# Shaping a minibinder against a DUF2171 protein

The target is a DUF2171 domain-containing protein from Acetobacteraceae, with this sequence: MTDVTQAMLGQDVIAAGSGRMGTLTAVNADGTIQITVDGPAESTFNIPLSWVQSTDGGKILLSHTVEDVQSYTPPA

The starting design is a 79-residue minibinder: SPNPRGMSEAELDRYFLELQKDVARAIRRAPISDALKRKFKQRLDLAWVYFKAGGIEEKAEVALKAQELMAEVRREAAQ

Predicted structure:
């Protein structure tokens, strides 16, 4: 279980199999984190904390790909 | 619309940056729901993520998808 804390806000988020996709912008009480994606619209995604593989080296390494984040549907 | 597959990488870089601005503006101005705007904005931002990570062939493919996104925005705006 990798903890993600408020002190890590602003760290780079690295998707599996690719490079940096955005920035950690929130740690939510419901067990998700918010990523603000690089891009002109600064879109956000919320994904499960369980997708965080590592916080070593000041980066949030995801166990899931950009494609996984794109297709994630929160429970109804 | 220009054909991204005929462009050099330098041309693609310049073209995509301008296309991003045009799509972002079209989304912002479109008389569509906030929910639909959010979905279009997410697609636009993820296109940039794929574009910056790609070589010339991938950049061209992403640029084509961004052209399709613009067309979709315009269609939704016209309904």
């Amino acid at each position: 279980m990798t903890d993600v804390t408020q002190a890590m806000l602003g760290q780079d988020v690295i998707a599996a199999g690719s490079g940096r996709m955005g920035t950690l912008t929130a740690v939510n009480a419901d067990g998700t984190i918010q990523i603000t994606v690089d891009g002109p619209a600064e879109s956000t995604f919320n994904i499960p904390l369980s997708w965080v593989q590592s916080t070593d080296g000041g980066k949030i390494l995801l166990s899931h790909t950009v494609e996984d984040v794109q297709s994630y549907t929160p429970p109804a | 619309s220009p054909n991204p597959r005929g462009m050099s990488e330098a041309e693609l870089d310049r073209y995509f940056l301008e296309l991003q601005k045009d799509v972002a503006r079209a989304i912002r101005r479109a008389p569509i729901s906030d929910a639909l705007k959010r979905k279009f904005k997410q697609r636009l931002d993820l296109a940039w993520v794929y574009f910056k990570a790609g070589g010339i062939e991938e950049k061209a493919e992403v640029a084509l998808k961004a052209q399709e996104l613009m067309a979709e925005v315009r269609r939704e705006a016209a309904q």

The site centres on a target loop running from D38 through G39, P40, A41 and E42 to S43. Beside it, target strand residues M21, V37 and F45 form a hydrophobic patch, bordered by a helix carrying V66, E67, V69 and Q70. The binder lays its second helix across this surface, while its first helix reaches the loop. All structures and outcomes here are computed, with each effect judged from a prediction of the interface and nothing measured in a lab.

## 1. Q20->W

Q: What happens when tryptophan replaces Q20 in the binder's first helix?

A: Q20->W is predicted to be severely damaging. The glutamine rests against target P40, whereas the variant cannot be placed reliably on the target. The large indole may not fit beside the loop. The starting design remains the running best.

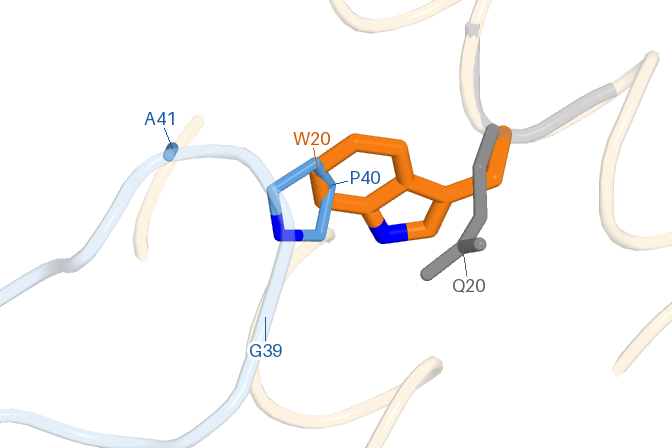
Q20->W laid onto the earlier design's pose near target G39, P40 and A41, with the old side chain gray, the new one orange and target residues blue. Dashes in these pictures mark polar contacts in a single prediction; the discussion ignores those that don't recur across predictions.

## 2. L46->Y

Q: How does tyrosine fare in place of L46, on the binder's second helix?

A: The prediction for L46->Y is damaging, and leucine stays. It sits against target V37, F45 and Q70, while the tyrosine variant has no dependable docking position. A longer, rigid side chain with a polar tip probably suits this largely hydrophobic spot less well.

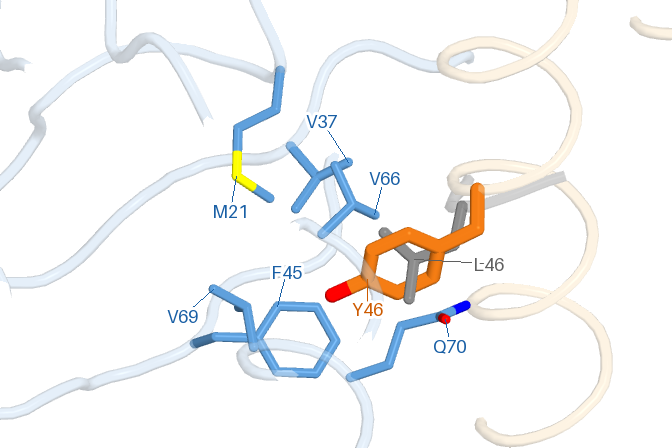
L46->Y with target M21, V37, F45, V66, V69 and Q70.

## 3. Y50->L

Q: One turn along, binder Y50 touches target V66 and E67 and hydrogen-bonds to E67. What does leucine do here?

A: Y50->L is predicted to be highly advantageous and becomes the running best. Leucine touches both residues without the hydrogen bond. Elsewhere, binder W48 shifts from target D38 to P40, and binder V49 gains target D38. Binder K41 loses a backbone hydrogen bond to target S43, and binder K52 no longer lies near the like-charged target R20. The smaller side chain may let the whole helix settle more comfortably.

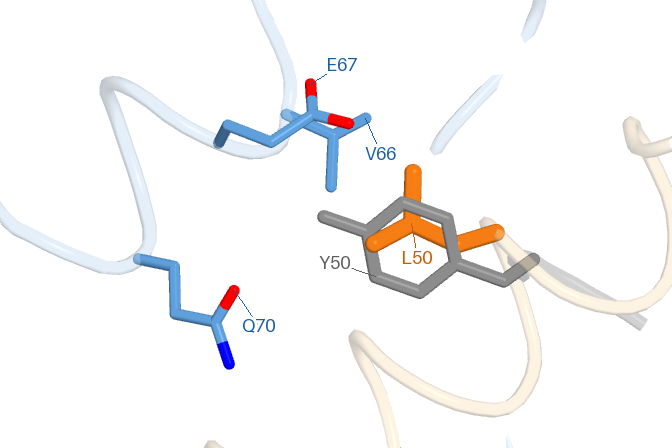
Y50->L with target V66, E67 and Q70.

## 4. L50->S

Q: What if the binder's new L50 becomes serine?

A: L50->S is expected to be damaging, so leucine is kept. Packing against target V66 and E67 dwindles to a faint touch on V66. Taken with the tyrosine result, this suggests that a medium-sized nonpolar side chain best matches the target helix.

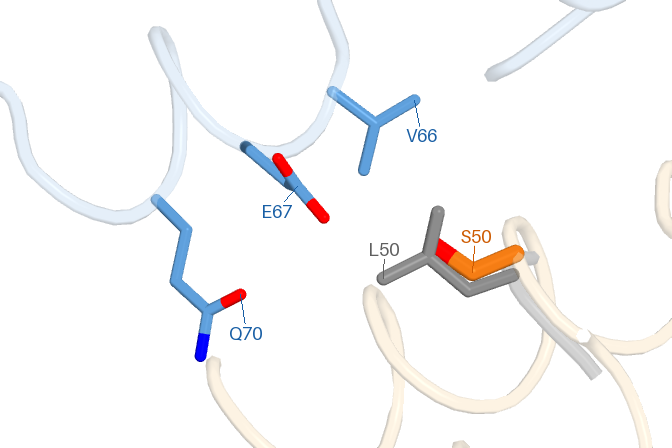
L50->S with target V66, E67 and Q70.

## 5. D45->W

Q: Binder D45 lies midway along the second helix. What follows from making it tryptophan?

A: D45->W is predicted to be very damaging and is set aside. Aspartate nestles against target V37, G39, A41 and S43, hydrogen-bonding to the backbone of A41, E42 and S43 and to the S43 side chain. The variant has no trustworthy placement, probably because an indole cannot replace a carboxylate that gathers the loop's hydrogen-bond donors.

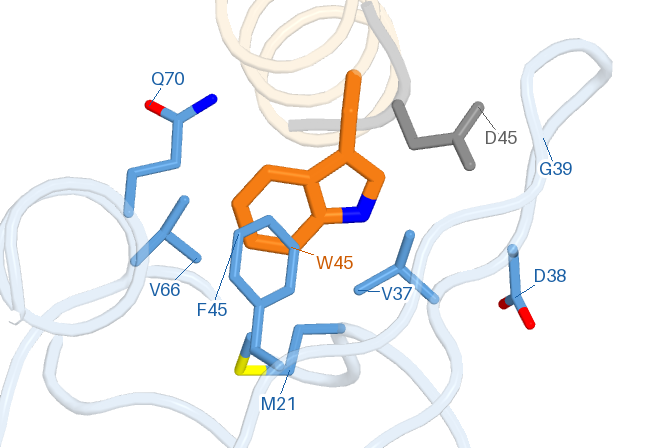
D45->W with target M21, V37, D38, G39, F45, V66 and Q70.

## 6. A53->G

Q: What is the effect of glycine at A53, near the end of the binder's second helix?

A: A53->G comes out as damaging in the prediction, and alanine stays. Its methyl group grazes target S18, while glycine makes no lasting contact. Binder K41 and Q42 gain backbone hydrogen bonds to target S43, and binder W48 trades target P40 for D38. These changes do not clearly explain the result, though glycine may loosen the helix.

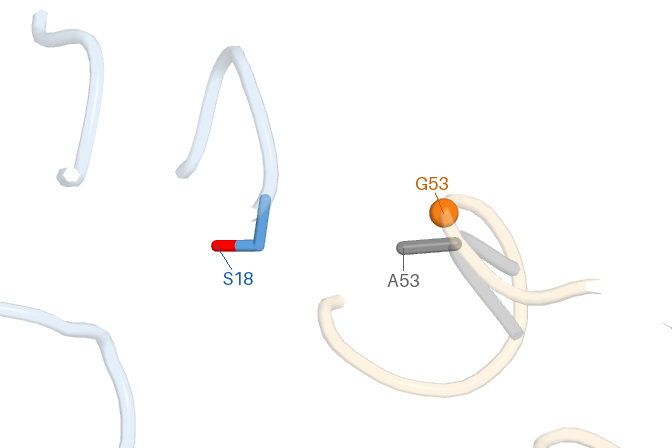
A53->G with target S18.

## 7. Q42->N

Q: Asparagine is glutamine shortened by one carbon. How does it do at Q42 in the binder's second helix?

A: Q42->N is predicted to be strongly damaging and is not kept. Both amides touch target F45, but the hydrogen bond moves from the backbone of target T44 to S43, and binder D45 loses contact with target V37. Glutamine's reach appears to matter.

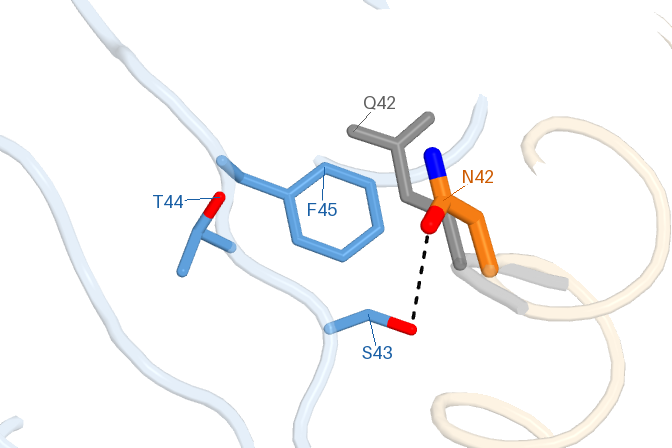
Q42->N with target S43, T44 and F45.

## 8. L46->H

Q: How does the design respond to histidine at binder position 46?

A: A severely damaging effect is predicted for L46->H. In the running best, leucine contacts target V37, F45, V66 and Q70, but with histidine the binder's placement becomes uncertain. As with tyrosine, a ring bearing polar atoms seems a poor match for this patch. Leucine remains.

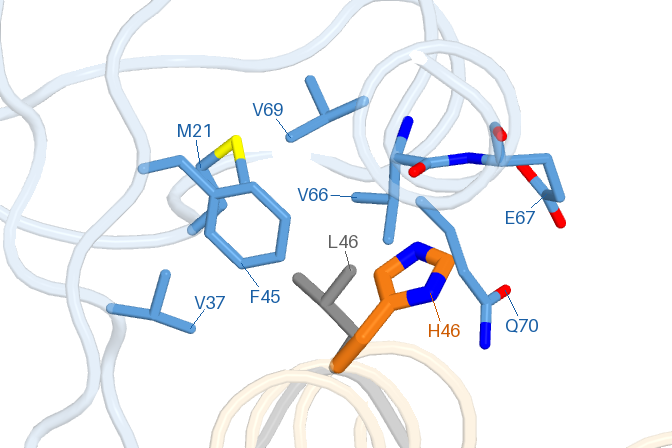
L46->H laid onto the earlier design's pose, with target residues including V37, F45, V66 and Q70.

## 9. D45->Y

Q: Tyrosine has a hydroxyl that can hydrogen-bond. What does it do in place of binder D45?

A: D45->Y is predicted to be highly damaging, and the running best stands. Aspartate's bonds to target A41, E42 and S43 give way to a complex with no reliable arrangement. A hydroxyl on the far end of a ring is presumably out of position for this loop.

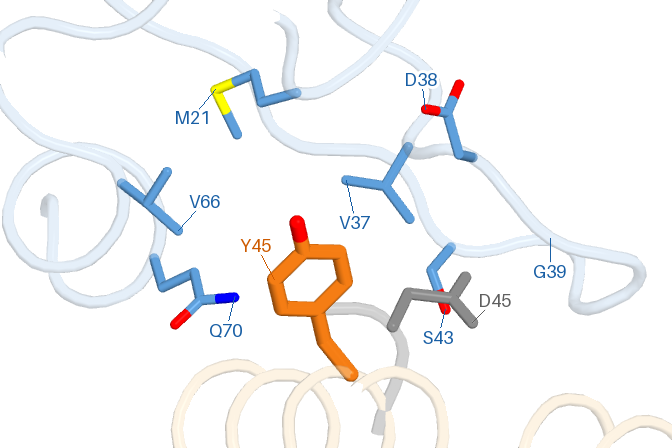
D45->Y with target M21, V37, D38, G39, S43, V66 and Q70.

## 10. D45->F

Q: Binder D45 also touches the hydrophobic target V37. What about phenylalanine here?

A: The computed effect of D45->F is very damaging, so aspartate stays. No convincing docked structure emerges. Phenylalanine's side chain cannot make aspartate's hydrogen bonds to the target loop, and added hydrophobic surface apparently does not compensate.

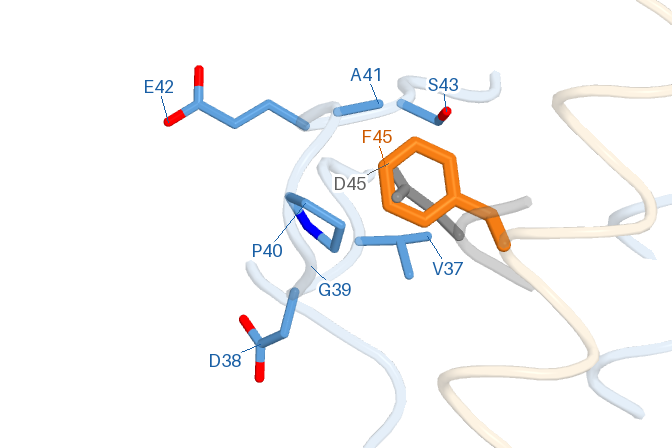
D45->F with target V37 and the loop from D38 to S43.

## 11. W48->M

Q: What happens when flexible methionine replaces W48 in the binder's second helix?

A: W48->M is predicted to be strongly damaging and is dropped. Tryptophan covers target G39 and P40, while methionine reaches only P40. Binder Q20 and L44 also lose target P40, and binder D45 loses target V37. A flat ring over the glycine and proline may help seat the loop against its other partners.

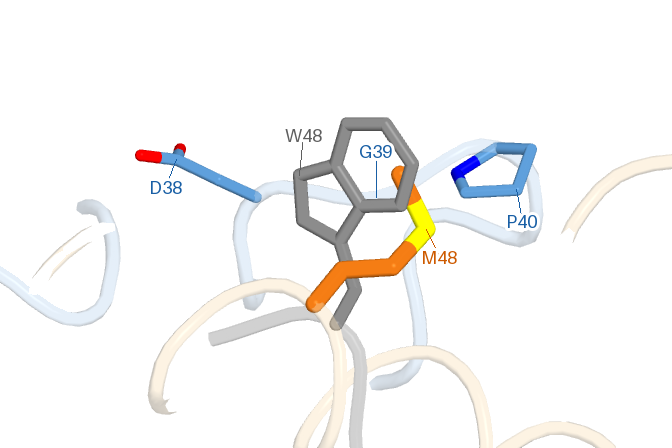
W48->M with target D38, G39 and P40.

## 12. R38->A and W48->H

Q: Two substitutions arrive together in the binder's second helix, alanine for R38 and histidine for W48. What is their joint effect?

A: Together, R38->A and W48->H are predicted to be advantageous, and both enter the running best. Arginine's hydrogen bond to the target T44 backbone disappears, and alanine makes no stable contact. Histidine keeps target G39 and P40 and adds D38. A compact polar ring may preserve the flat cover that methionine lacks while suiting the acidic neighbour, but neither substitution is tested alone, so neither can take the credit.

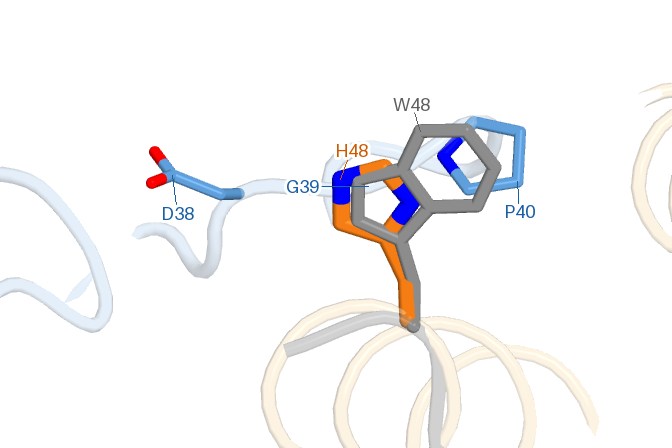
W48->H with target D38, G39 and P40.

## 13. D45->Q

Q: How does glutamine, polar and much closer to aspartate in size than the aromatics, fare at binder position 45?

A: D45->Q is expected to be severely damaging, and aspartate is retained. The network with target A41, E42 and S43 gives way to an uncertain placement. Since even a polar replacement fares this badly, the loop probably needs aspartate's short reach, its negative charge, or both.

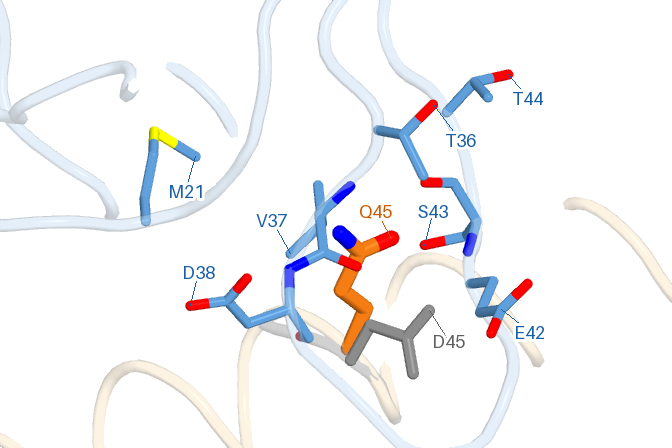
D45->Q laid onto the earlier design's pose, with target residues including V37, D38, E42 and S43.

## 14. Q42->W

Q: Binder Q42 lies against the aromatic target F45. What does tryptophan do in its place?

A: Q42->W is predicted to be very damaging, so glutamine stays. Tryptophan keeps target F45 and adds V37 and V69, but gives up the hydrogen bond to the T44 backbone. Binder L46 also loses target V37 and F45, suggesting that the indole crowds it out. The loss of the T44 bond, shared with asparagine, may explain both results.

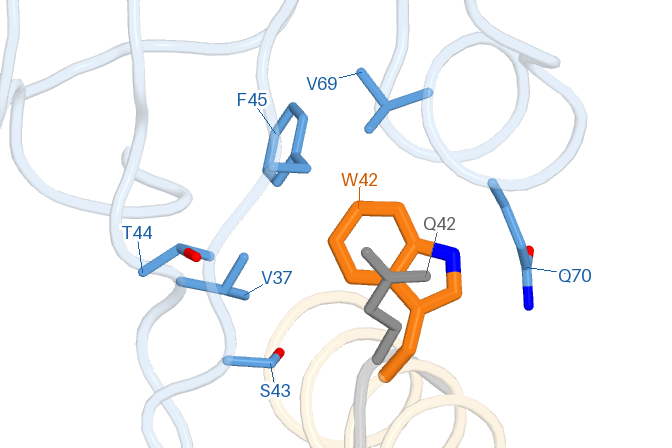
Q42->W with target V37, S43, T44, F45, V69 and Q70.

## 15. A24->L

Q: In the binder's first helix, what comes of changing A24 to leucine?

A: The prediction for A24->L is advantageous, making this variant the running best. Alanine only brushes target P40, whereas leucine lies against both P40 and A41. The longer side chain likely fills space over the nonpolar tip of the loop.

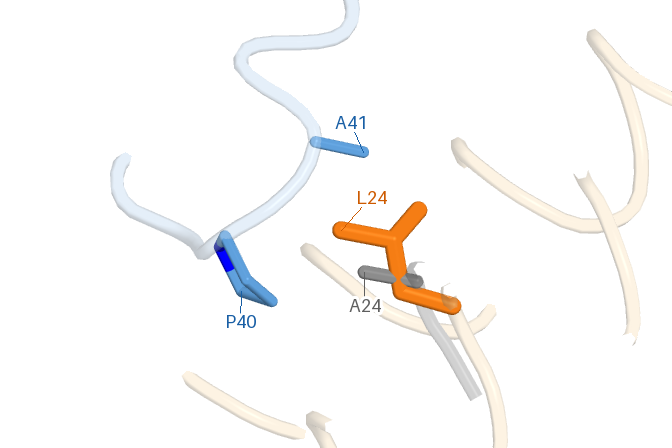
A24->L with target P40 and A41.

## 16. E18->Q

Q: What happens when glutamine removes the charge of E18, also in the binder's first helix?

A: E18->Q is predicted to be tolerated, with essentially no change, and is not carried forward. Neither side chain keeps up any contact with the target, which is consistent with a neutral result.

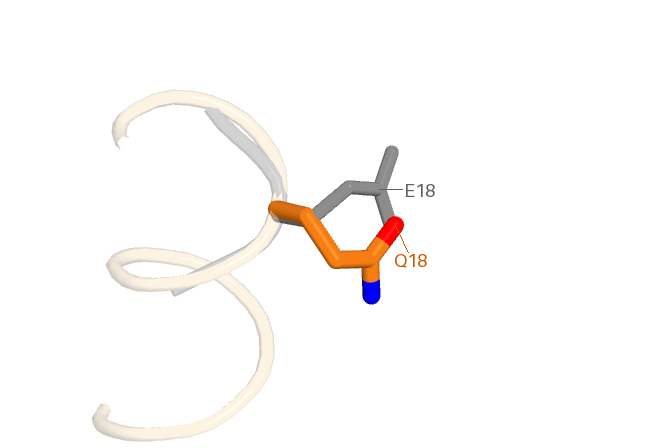
E18->Q, with no target residue close enough to be drawn.

## 17. E58->K

Q: What does a charge reversal do at E58, in the binder's third helix, when lysine takes its place?

A: E58->K is tolerated in the prediction, leaving the design about level. Glutamate has no regular partner on the target, while lysine forms a salt bridge with target E67. Such a pair may bring little net gain when water competes for both charges. The running best keeps E58.

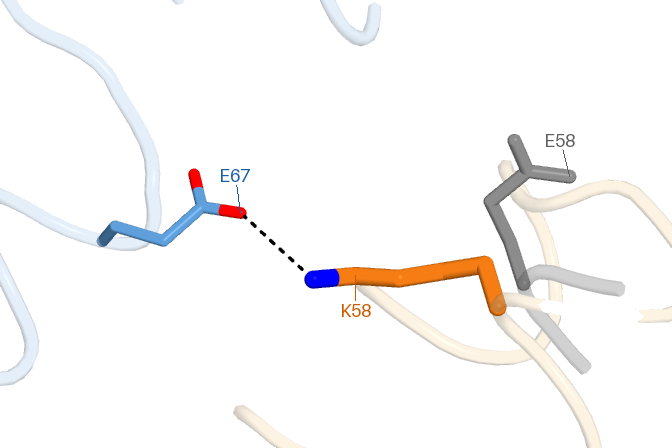
E58->K with target E67.

## 18. V49->M

Q: Binder V49, in the second helix, faces target M21. How does the longer methionine fare here?

A: V49->M is predicted to be highly damaging, and valine stays. Valine touches target M21 and D38, while methionine touches M21 and V37. Meanwhile, binder L46 loses target V37 and binder H48 loses target D38. The longer chain seems to gain its new contact at its neighbours' expense.

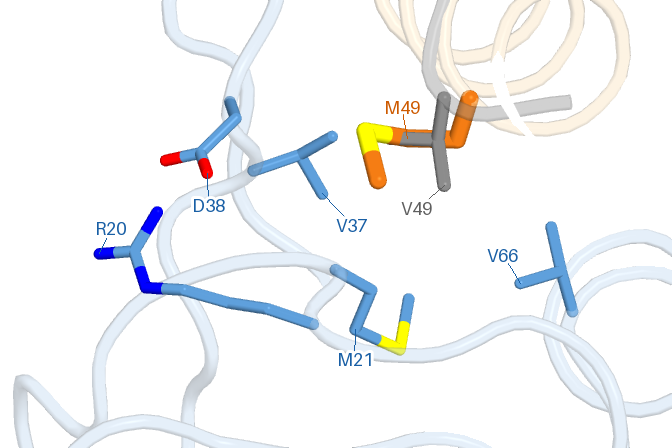
V49->M with target R20, M21, V37, D38 and V66.

## The overall best design

The best of these variants carries A24->L, R38->A, W48->H and Y50->L. It ranks far above the start, and its interface is predicted with confidence.

Its sequence is: SPNPRGMSEAELDRYFLELQKDVLRAIRRAPISDALKAKFKQRLDLAHVLFKAGGIEEKAEVALKAQELMAEVRREAAQ

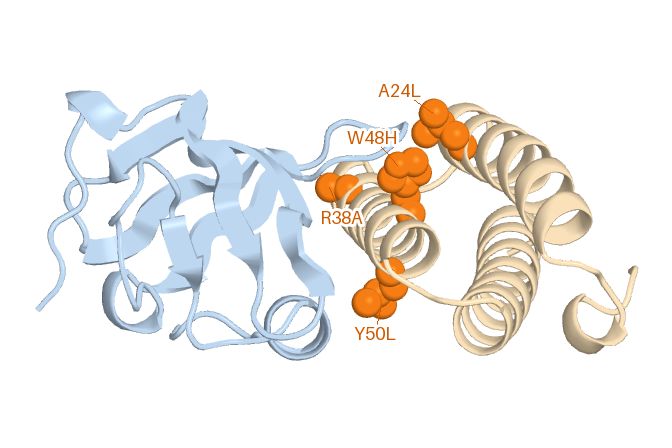
The whole final complex, with the target pale blue, the binder pale orange and side chains that differ from the start shown as orange spheres.

## What this target wants from a binder

The predictions favor a helix with two precisely sized polar residues. Binder D45 hydrogen-bonds to the target loop from A41 to S43, and binder Q42 reaches the backbone of target T44.

Around them, the predictions favor modest aliphatic side chains: binder L46 on target V37 and F45, binder V49 on target M21, and binder L50 on target V66, with alanine preferred to glycine at binder position 53. The loop around target P40 is best covered by binder Q20, L24 and L44 and a ring at position 48, where histidine is favored in combination with binder A38.

The predictions argue against aromatics or glutamine at binder position 45, polar rings at 46, asparagine or tryptophan at 42, tryptophan at 20, methionine at 48 or 49, and serine or tyrosine at 50. An extra contact is not enough in itself: a peripheral salt bridge changes little, and larger side chains are disfavored where their neighbours lose packing.